# Designing a minibinder for an Asp23/Gls24 family protein

An arginine stands on one of the target's helices, offering both a positive charge and a long stem to pack against. Beside that helix lie a small nonpolar patch and an exposed strand edge. The target is an Asp23/Gls24 family envelope stress response protein, or possibly one domain of it.

Target sequence: MSGSIHITEAALASLIGLTAHEIPGVVGMAPANLKEGLSRVLGRANASDGVVIGKDNGKFTADLYIVAAYGVSIPTVARNITDRVEHVVRTQAGIELAATRVHAVGVQRV

Starting sequence of the 82-residue binder: MSELEKLIEELKEIEDVEFEYLEPINEDGEEYVEMRFIIPRGDSDDEKKKNKIEITIILEKDEDIVVEQLKFSLEDAKKYVQ

Folding the sequences together gives this model.
Amino acid sequence: MSGSIHITEAALASLIGLTAHEIPGVVGMAPANLKEGLSRVLGRANASDGVVIGKDNGKFTADLYIVAAYGVSIPTVARNITDRVEHVVRTQAGIELAATRVHAVGVQRV
Amino acid sequence: MSELEKLIEELKEIEDVEFEYLEPINEDGEEYVEMRFIIPRGDSDDEKKKNKIEITIILEKDEDIVVEQLKFSLEDAKKYVQ
């Protein structure tokens, strides 16, 4: 090992958001500029590309805010996101997330 | 009992699934639907107790879309609690 791995919360959020965006059924992350007033009211303005990093007992947690494609199973998409995100964060950042929470805040035709 | 109400009741009855259905009103006076789930994940009973997937689904109040997602949620939950 050539040294310690240091990751900022911003870099972790970016890794997670890019990973989630690649999952089939995800139209995009839900940034503060969402056009639907409902989603904007949820107060996620400070989320980095729809990802909010937190801490629980010294371990990182992740809350993901996505827009799903119309007609897909959101629970299936959320399972796929969770599985892939936890895998990528563990293998590429060396972090075990204490929780991964998926918030689908809208559906959109693509 | 409507199809929506039947699906909500059926989801509430599933053991090991935490489920909540809300119809809040935002600041603009628009009604929306919020569904919250905590569902087991894993291949064994021990993993399922420790590994949970937490999902929130927030949708404009459109009964067809809401019913569709409730059906998907019920199918998903039943797959993982057997």

The arginine is target Arg79, which binder Pro40, Ile53, Asp76 and Tyr80 all touch. Binder residues 54 to 58 pair with the target's strand, and a binder helix lies against the loop around target Val72.

All structures and binding effects here are computed estimates that only experiments could confirm. Each step mutates the best design so far and is compared with it. Residues are the binder's unless marked as the target's.

## Mutating Pro40, Arg41, Phe72 and Asp76

Q: What happens with aspartate in place of Pro40, tryptophan in place of Arg41, leucine in place of Phe72 and glutamate in place of Asp76?

A: The design is less likely to bind, by the model, and is dropped. Position 41 loses its salt bridges to target Asp83 and Glu86, position 40 its backbone hydrogen bond to target Arg79, and Glu76 leaves that arginine for target Thr76. Leu72 stays against the loop, but the pose shifts. The lost charge pairs probably contribute.

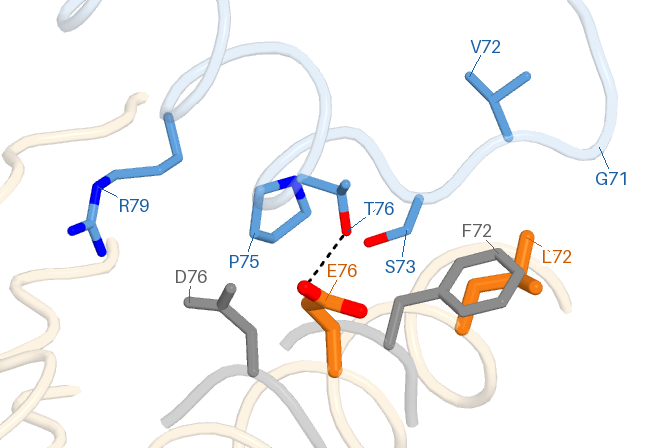
Leucine in place of Phe72 and glutamate in place of Asp76 near target Val72, Thr76 and Arg79, with old side chains gray, new ones orange and target residues blue. Only one of the repeated predictions is pictured each time, with dashes for its possible hydrogen bonds; the text goes by what most predictions agree on, which may be fewer bonds.

## Mutating Glu68 and Asp76

Q: How does alanine in place of Glu68 fare with glutamate in place of Asp76?

A: Binding becomes far less likely, by the model, and the pair is discarded. The binder can no longer be placed reliably. Glu68 only grazed target Gly71, while Asp76 paired with target Arg79, so the longer acid is a suspect, though unproven.

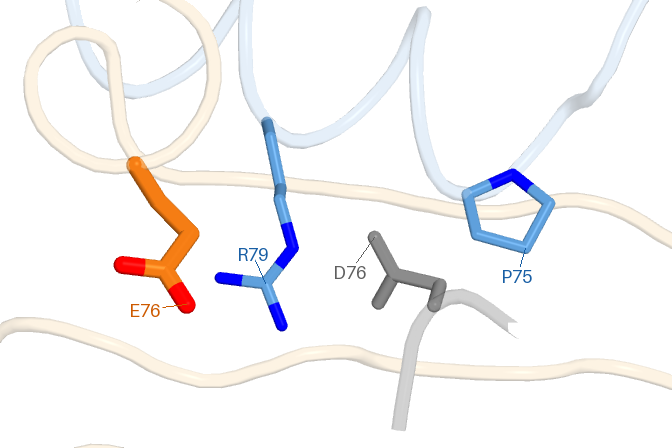
Glutamate in place of Asp76, laid onto the earlier pose beside target Pro75 and Arg79.

## Mutating Ser73

Q: What does alanine in place of Ser73 do?

A: It makes the design more likely to bind, by the model, and is kept. Either residue just brushes target Pro75, so local contacts do not explain the gain. Alanine favors helices and may steady this one. Elsewhere, Glu60 gains a salt bridge to target Lys35.

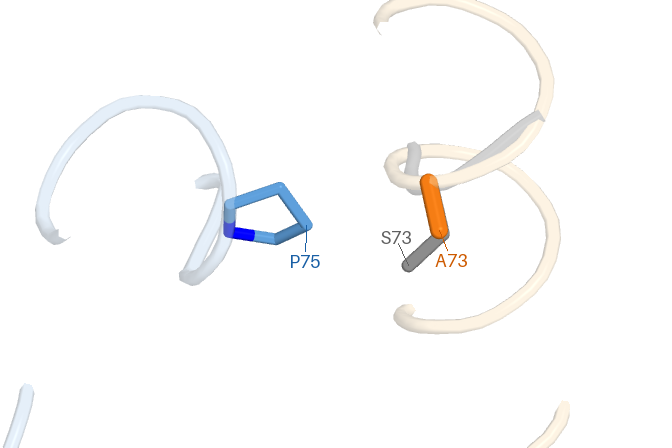
Alanine in place of Ser73 beside target Pro75.

## Mutating Ser44 and Ile55

Q: And proline in place of Ser44, with leucine in place of Ile55?

A: By the model, binding is more likely, and both carry forward. Leu55 retains target Pro75 and Ala78 and also reaches target Ile74 and Val102. Branching farther from the backbone, it seems to fill this nonpolar patch better. Pro44 makes no lasting contact here but could stiffen its loop. Asp28 also gains a salt bridge to target Arg40.

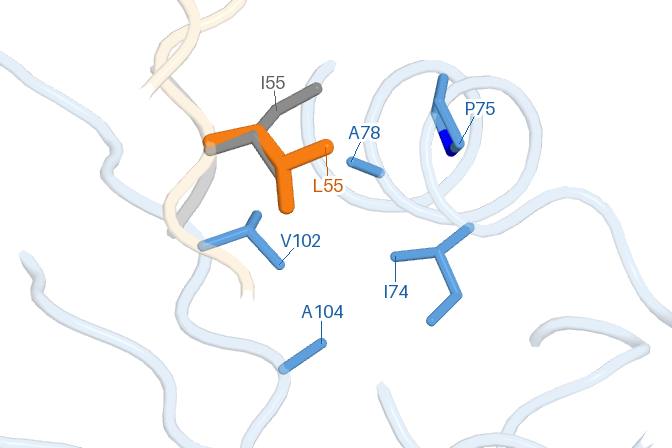
Leucine in place of Ile55 among target Ile74, Pro75, Ala78 and Val102.

## Mutating Arg41 and Glu54

Q: What follows from lysine in place of Arg41 and tyrosine in place of Glu54?

A: The modelled chance of binding hardly moves, and neither is adopted. Lysine preserves the salt bridges to target Asp83 and Glu86, suggesting that either positive side chain serves. Tyr54 gives up a salt bridge to target Arg101 but still packs against it.

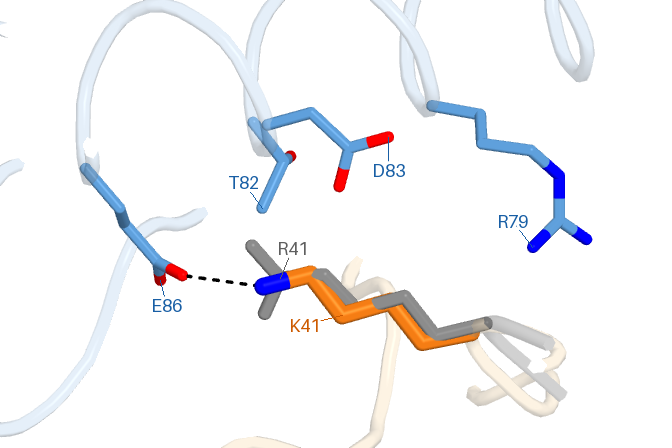
Lysine in place of Arg41 near target Asp83 and Glu86.

## Mutating Ile39 and Lys50

Q: Where do proline in place of Ile39 and arginine in place of Lys50 lead?

A: To a design far less likely to bind, by the model, which is set aside. Both original residues touched the target only lightly. But proline lacks the backbone hydrogen used in strand pairing and may distort this strand. The pose shifts, and neighboring Pro40 and Arg41 release target Arg79 and Asp83, respectively.

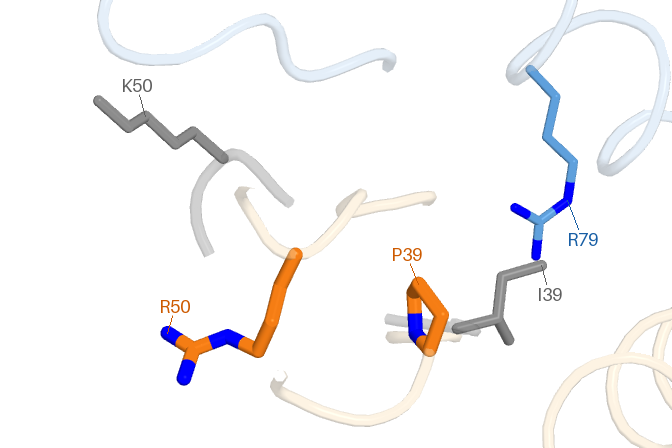
Proline in place of Ile39 and arginine in place of Lys50, with the old binder laid onto the new pose near target Arg79.

## Mutating Glu27 and Ile53

Q: What about glycine in place of Glu27 and leucine in place of Ile53?

A: The design is about as likely to bind, by the model, and is not kept. Position 27 has no stable contact either way. Leu53 holds target Ala78 and Arg79 but releases target Thr82, which Arg41 picks up, perhaps in compensation.

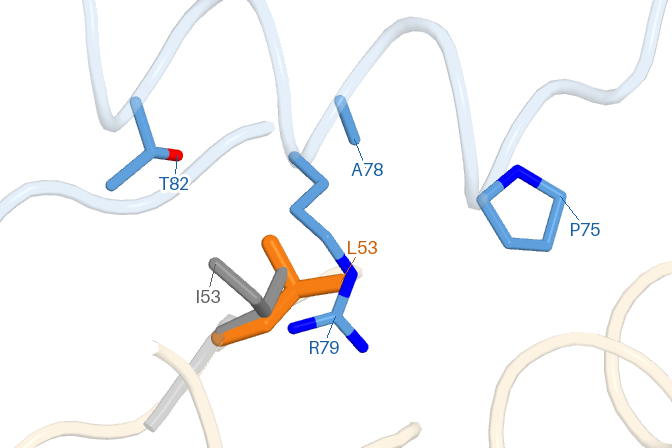
Leucine in place of Ile53 beside target Ala78, Arg79 and Thr82.

## Mutating Asp76

Q: What is the effect of alanine in place of Asp76?

A: The model finds binding less likely, so aspartate stays. Alanine cannot form the salt bridge to target Arg79 and scarcely reaches target Pro75. This lone mutation is the clearest evidence that the aspartate contributes.

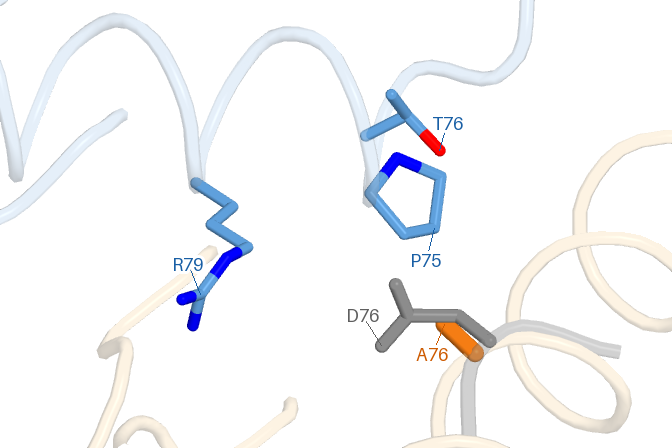
Alanine in place of Asp76 near target Pro75 and Arg79.

## Mutating Glu30, Leu59, Phe72 and Tyr80

Q: Suppose we put proline in place of Glu30, glutamine in place of Leu59, tyrosine in place of Phe72 and isoleucine in place of Tyr80?

A: This variant is far less likely to bind, by the model, and is abandoned. Polar Gln59 loses leucine's packing against target Gly106 and Val107 and bonds to the backbone of target Ala104 as the pose shifts. Tyr72 adds a hydrogen bond to target Gly71, Ile80 still touches target Arg79, and Pro30 makes no lasting contact. Disturbed strand pairing is a plausible cause.

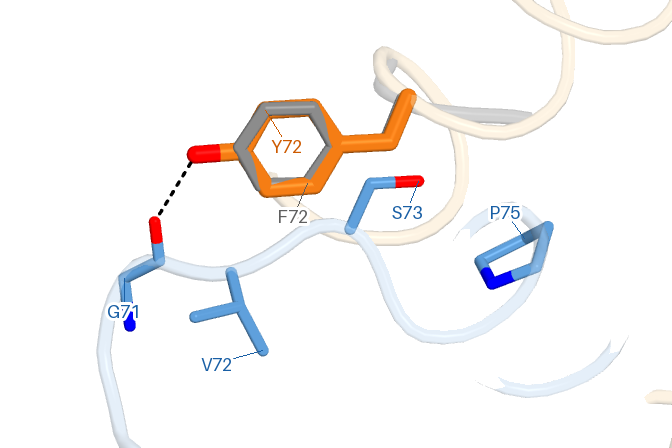
Tyrosine in place of Phe72 beside target Gly71, Val72 and Ser73.

## Mutating Ile53, Glu54, Leu55 and Asp76

Q: What comes of methionine in place of Ile53, tyrosine in place of Glu54, valine in place of Leu55 and tyrosine in place of Asp76?

A: Binding is less likely, by the model, and none is retained. Met53 stays against the target's helix, but the shorter Val55 touches only target Ala78. Both tyrosines pack where acids formed salt bridges. Earlier steps point toward positions 55 and 76 as the probable costs.

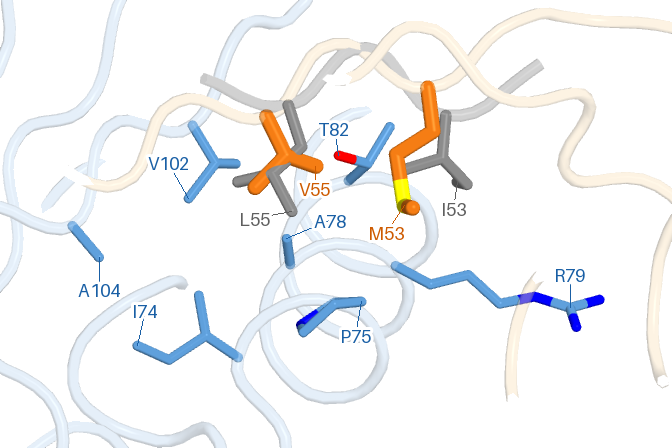
Methionine in place of Ile53 and valine in place of Leu55 near target Pro75, Ala78 and Val102.

## Mutating Ile53 and Phe72

Q: How does leucine in place of Ile53 combine with tyrosine in place of Phe72?

A: Predicted binding is essentially level, and the pair is left behind. Leu53 again releases target Thr82. Tyr72 preserves ring packing on the loop and bonds to the backbone of target Gly71 without evident benefit. Tyrosine alone therefore seems unlikely to explain the earlier large loss.

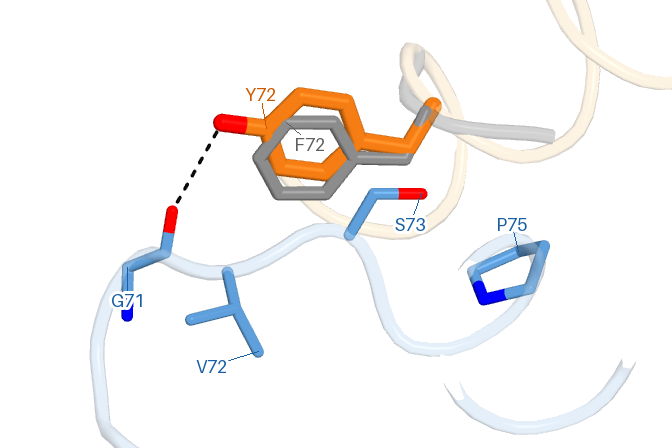
Tyrosine in place of Phe72 against target Gly71, Val72, Ser73 and Pro75.

## Mutating Asn26

Q: What does aspartate in place of Asn26 bring?

A: Binding is no more or less likely, by the model, so asparagine remains. A faint touch on target Gly37 disappears, as does the bridge from Asp28 to target Arg40. Both appear dispensable.

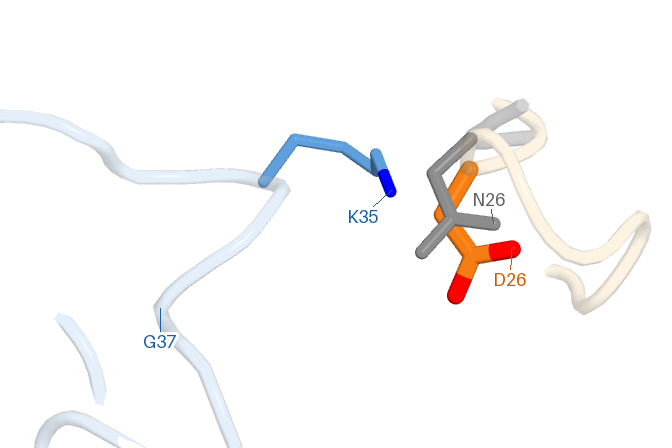
Aspartate in place of Asn26 near target Lys35 and Gly37.

## Mutating Ile53 and Lys78

Q: And leucine in place of Ile53, with arginine in place of Lys78?

A: The model sees much the same chance of binding, and neither is taken up. Arg41 again takes over target Thr82, while position 78 keeps its charge and stays clear of the target.

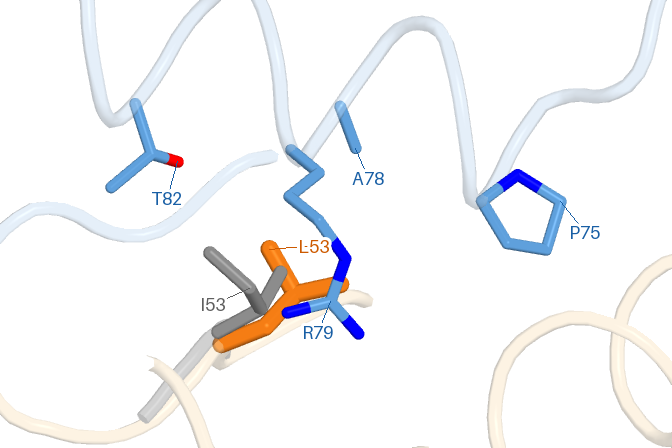
Leucine in place of Ile53 near target Ala78, Arg79 and Thr82.

## Mutating Glu54

Q: What happens with aspartate in place of Glu54?

A: The design remains about as likely to bind, by the model, and glutamate stays. The shorter acid loses the salt bridge to target Arg101 but keeps its packing there and its backbone bond to target Val102. As with tyrosine, the bridge seems optional.

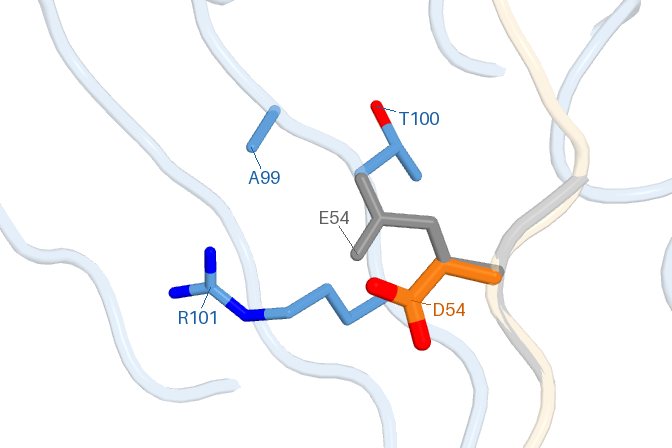
Aspartate in place of Glu54 beside target Arg101.

## Mutating Glu27, Gly42, Ile53 and Tyr80

Q: What results from glycine in place of Glu27, lysine in place of Gly42, leucine in place of Ile53 and glutamine in place of Tyr80?

A: The design is more likely to bind, by the model, and all four carry forward. Lys42 lightly touches target Asp83, and Gln80 packs on target Arg79 as tyrosine did. Asp43 gains a salt bridge to target Arg90, although it also nears target Glu86, a like charge. Gly27 and Leu53 made little difference together before, so Lys42 or Gln80 probably contributes, perhaps by repositioning the loop after residue 42.

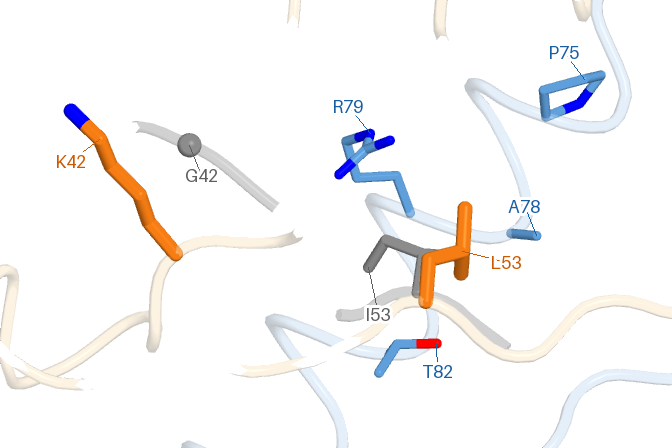
Leucine in place of Ile53 and lysine in place of Gly42, with target Ala78, Arg79 and Thr82.

## Mutating Glu34, Asp45, Glu68 and Phe72

Q: What if we put arginine in place of Glu34, glutamate in place of Asp45, arginine in place of Glu68 and histidine in place of Phe72?

A: By the model, this variant is less likely to bind, and it is dropped. Glu45 keeps polar bonds to target His87 and Arg90 but loses packing on both, and Asp43 loses its bridge. The smaller, more polar His72 releases target Val72. Arg34 has no steady partner, while Arg68 gains a hydrogen bond to target Tyr70. The lost contacts may outweigh that bond.

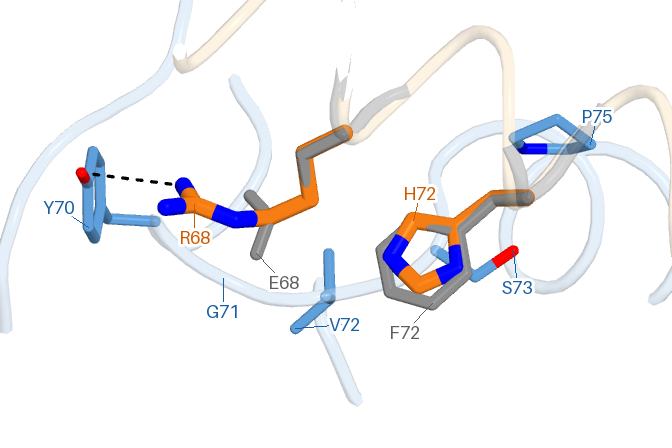
Histidine in place of Phe72 and arginine in place of Glu68 near target Tyr70, Val72 and Ser73.

## Mutating Leu53 and Phe72

Q: How do proline in place of Leu53 and methionine in place of Phe72 fare?

A: Binding becomes far less likely, by the model, and both are discarded. Pro53 leaves target Ala78 and Arg79 for target Thr82, while Met72 stays on the loop but loses target Pro75. The pose shifts, and Arg41 parts from target Asp83. Proline in a strand is again the suspect, though it is not tested alone.

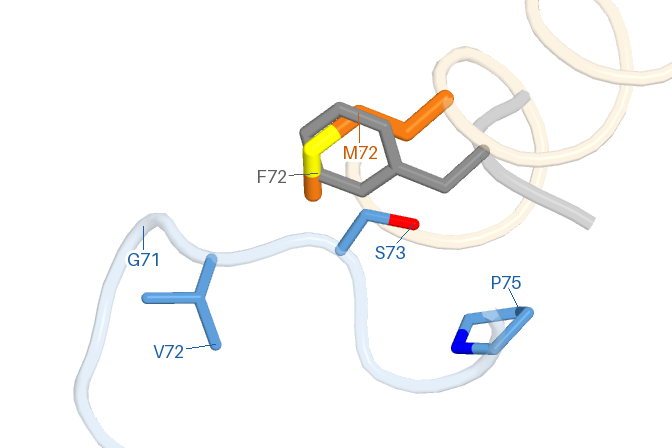
Methionine in place of Phe72 near target Gly71, Val72, Ser73 and Pro75.

## What this target wants

The best design overall carries Gly27, Lys42, Pro44, Leu53, Leu55, Ala73 and Gln80. By the model, it is far more likely to bind than the start, and its interface is confidently predicted.

Final sequence: MSELEKLIEELKEIEDVEFEYLEPINGDGEEYVEMRFIIPRKDPDDEKKKNKLELTIILEKDEDIVVEQLKFALEDAKKQVQ

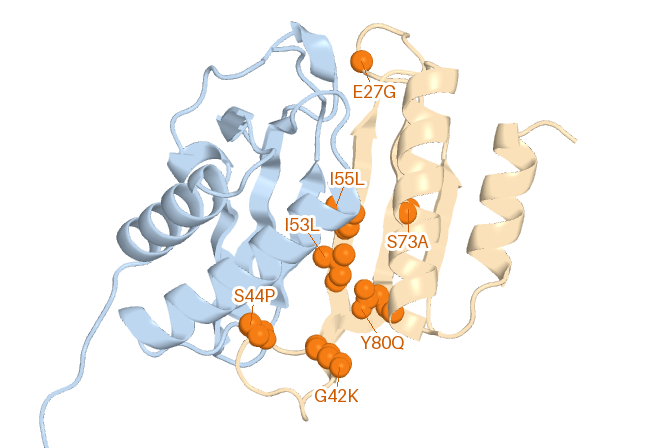
The final complex, with the target pale blue, the binder pale orange and side chains that differ from the start as orange spheres.

The predictions favor a binder strand, residues 54 to 58, whose backbone pairs with target Val102, Ala104 and Gly106. Nonpolar side chains support it: isoleucine or leucine at 53, leucine at 55, and isoleucines at 57 and 58. Position 54 tolerates quite different side chains.

On the binder's helix, they favor phenylalanine or tyrosine at 72, alanine at 73 and aspartate at 76, facing target Arg79. Gln69, never varied, bonds to the backbone of the target's loop. Along the target's helix, they favor arginine or lysine at 41 for target Asp83 and Glu86, with aspartates at 43 and 45 near target Arg90.

The predictions argue against replacing Asp76. With less certainty, because these mutations came in groups, they also disfavor proline at strand positions 39 and 53, a shorter side chain at 55, a polar one at 59 and losing the positive charge at 41.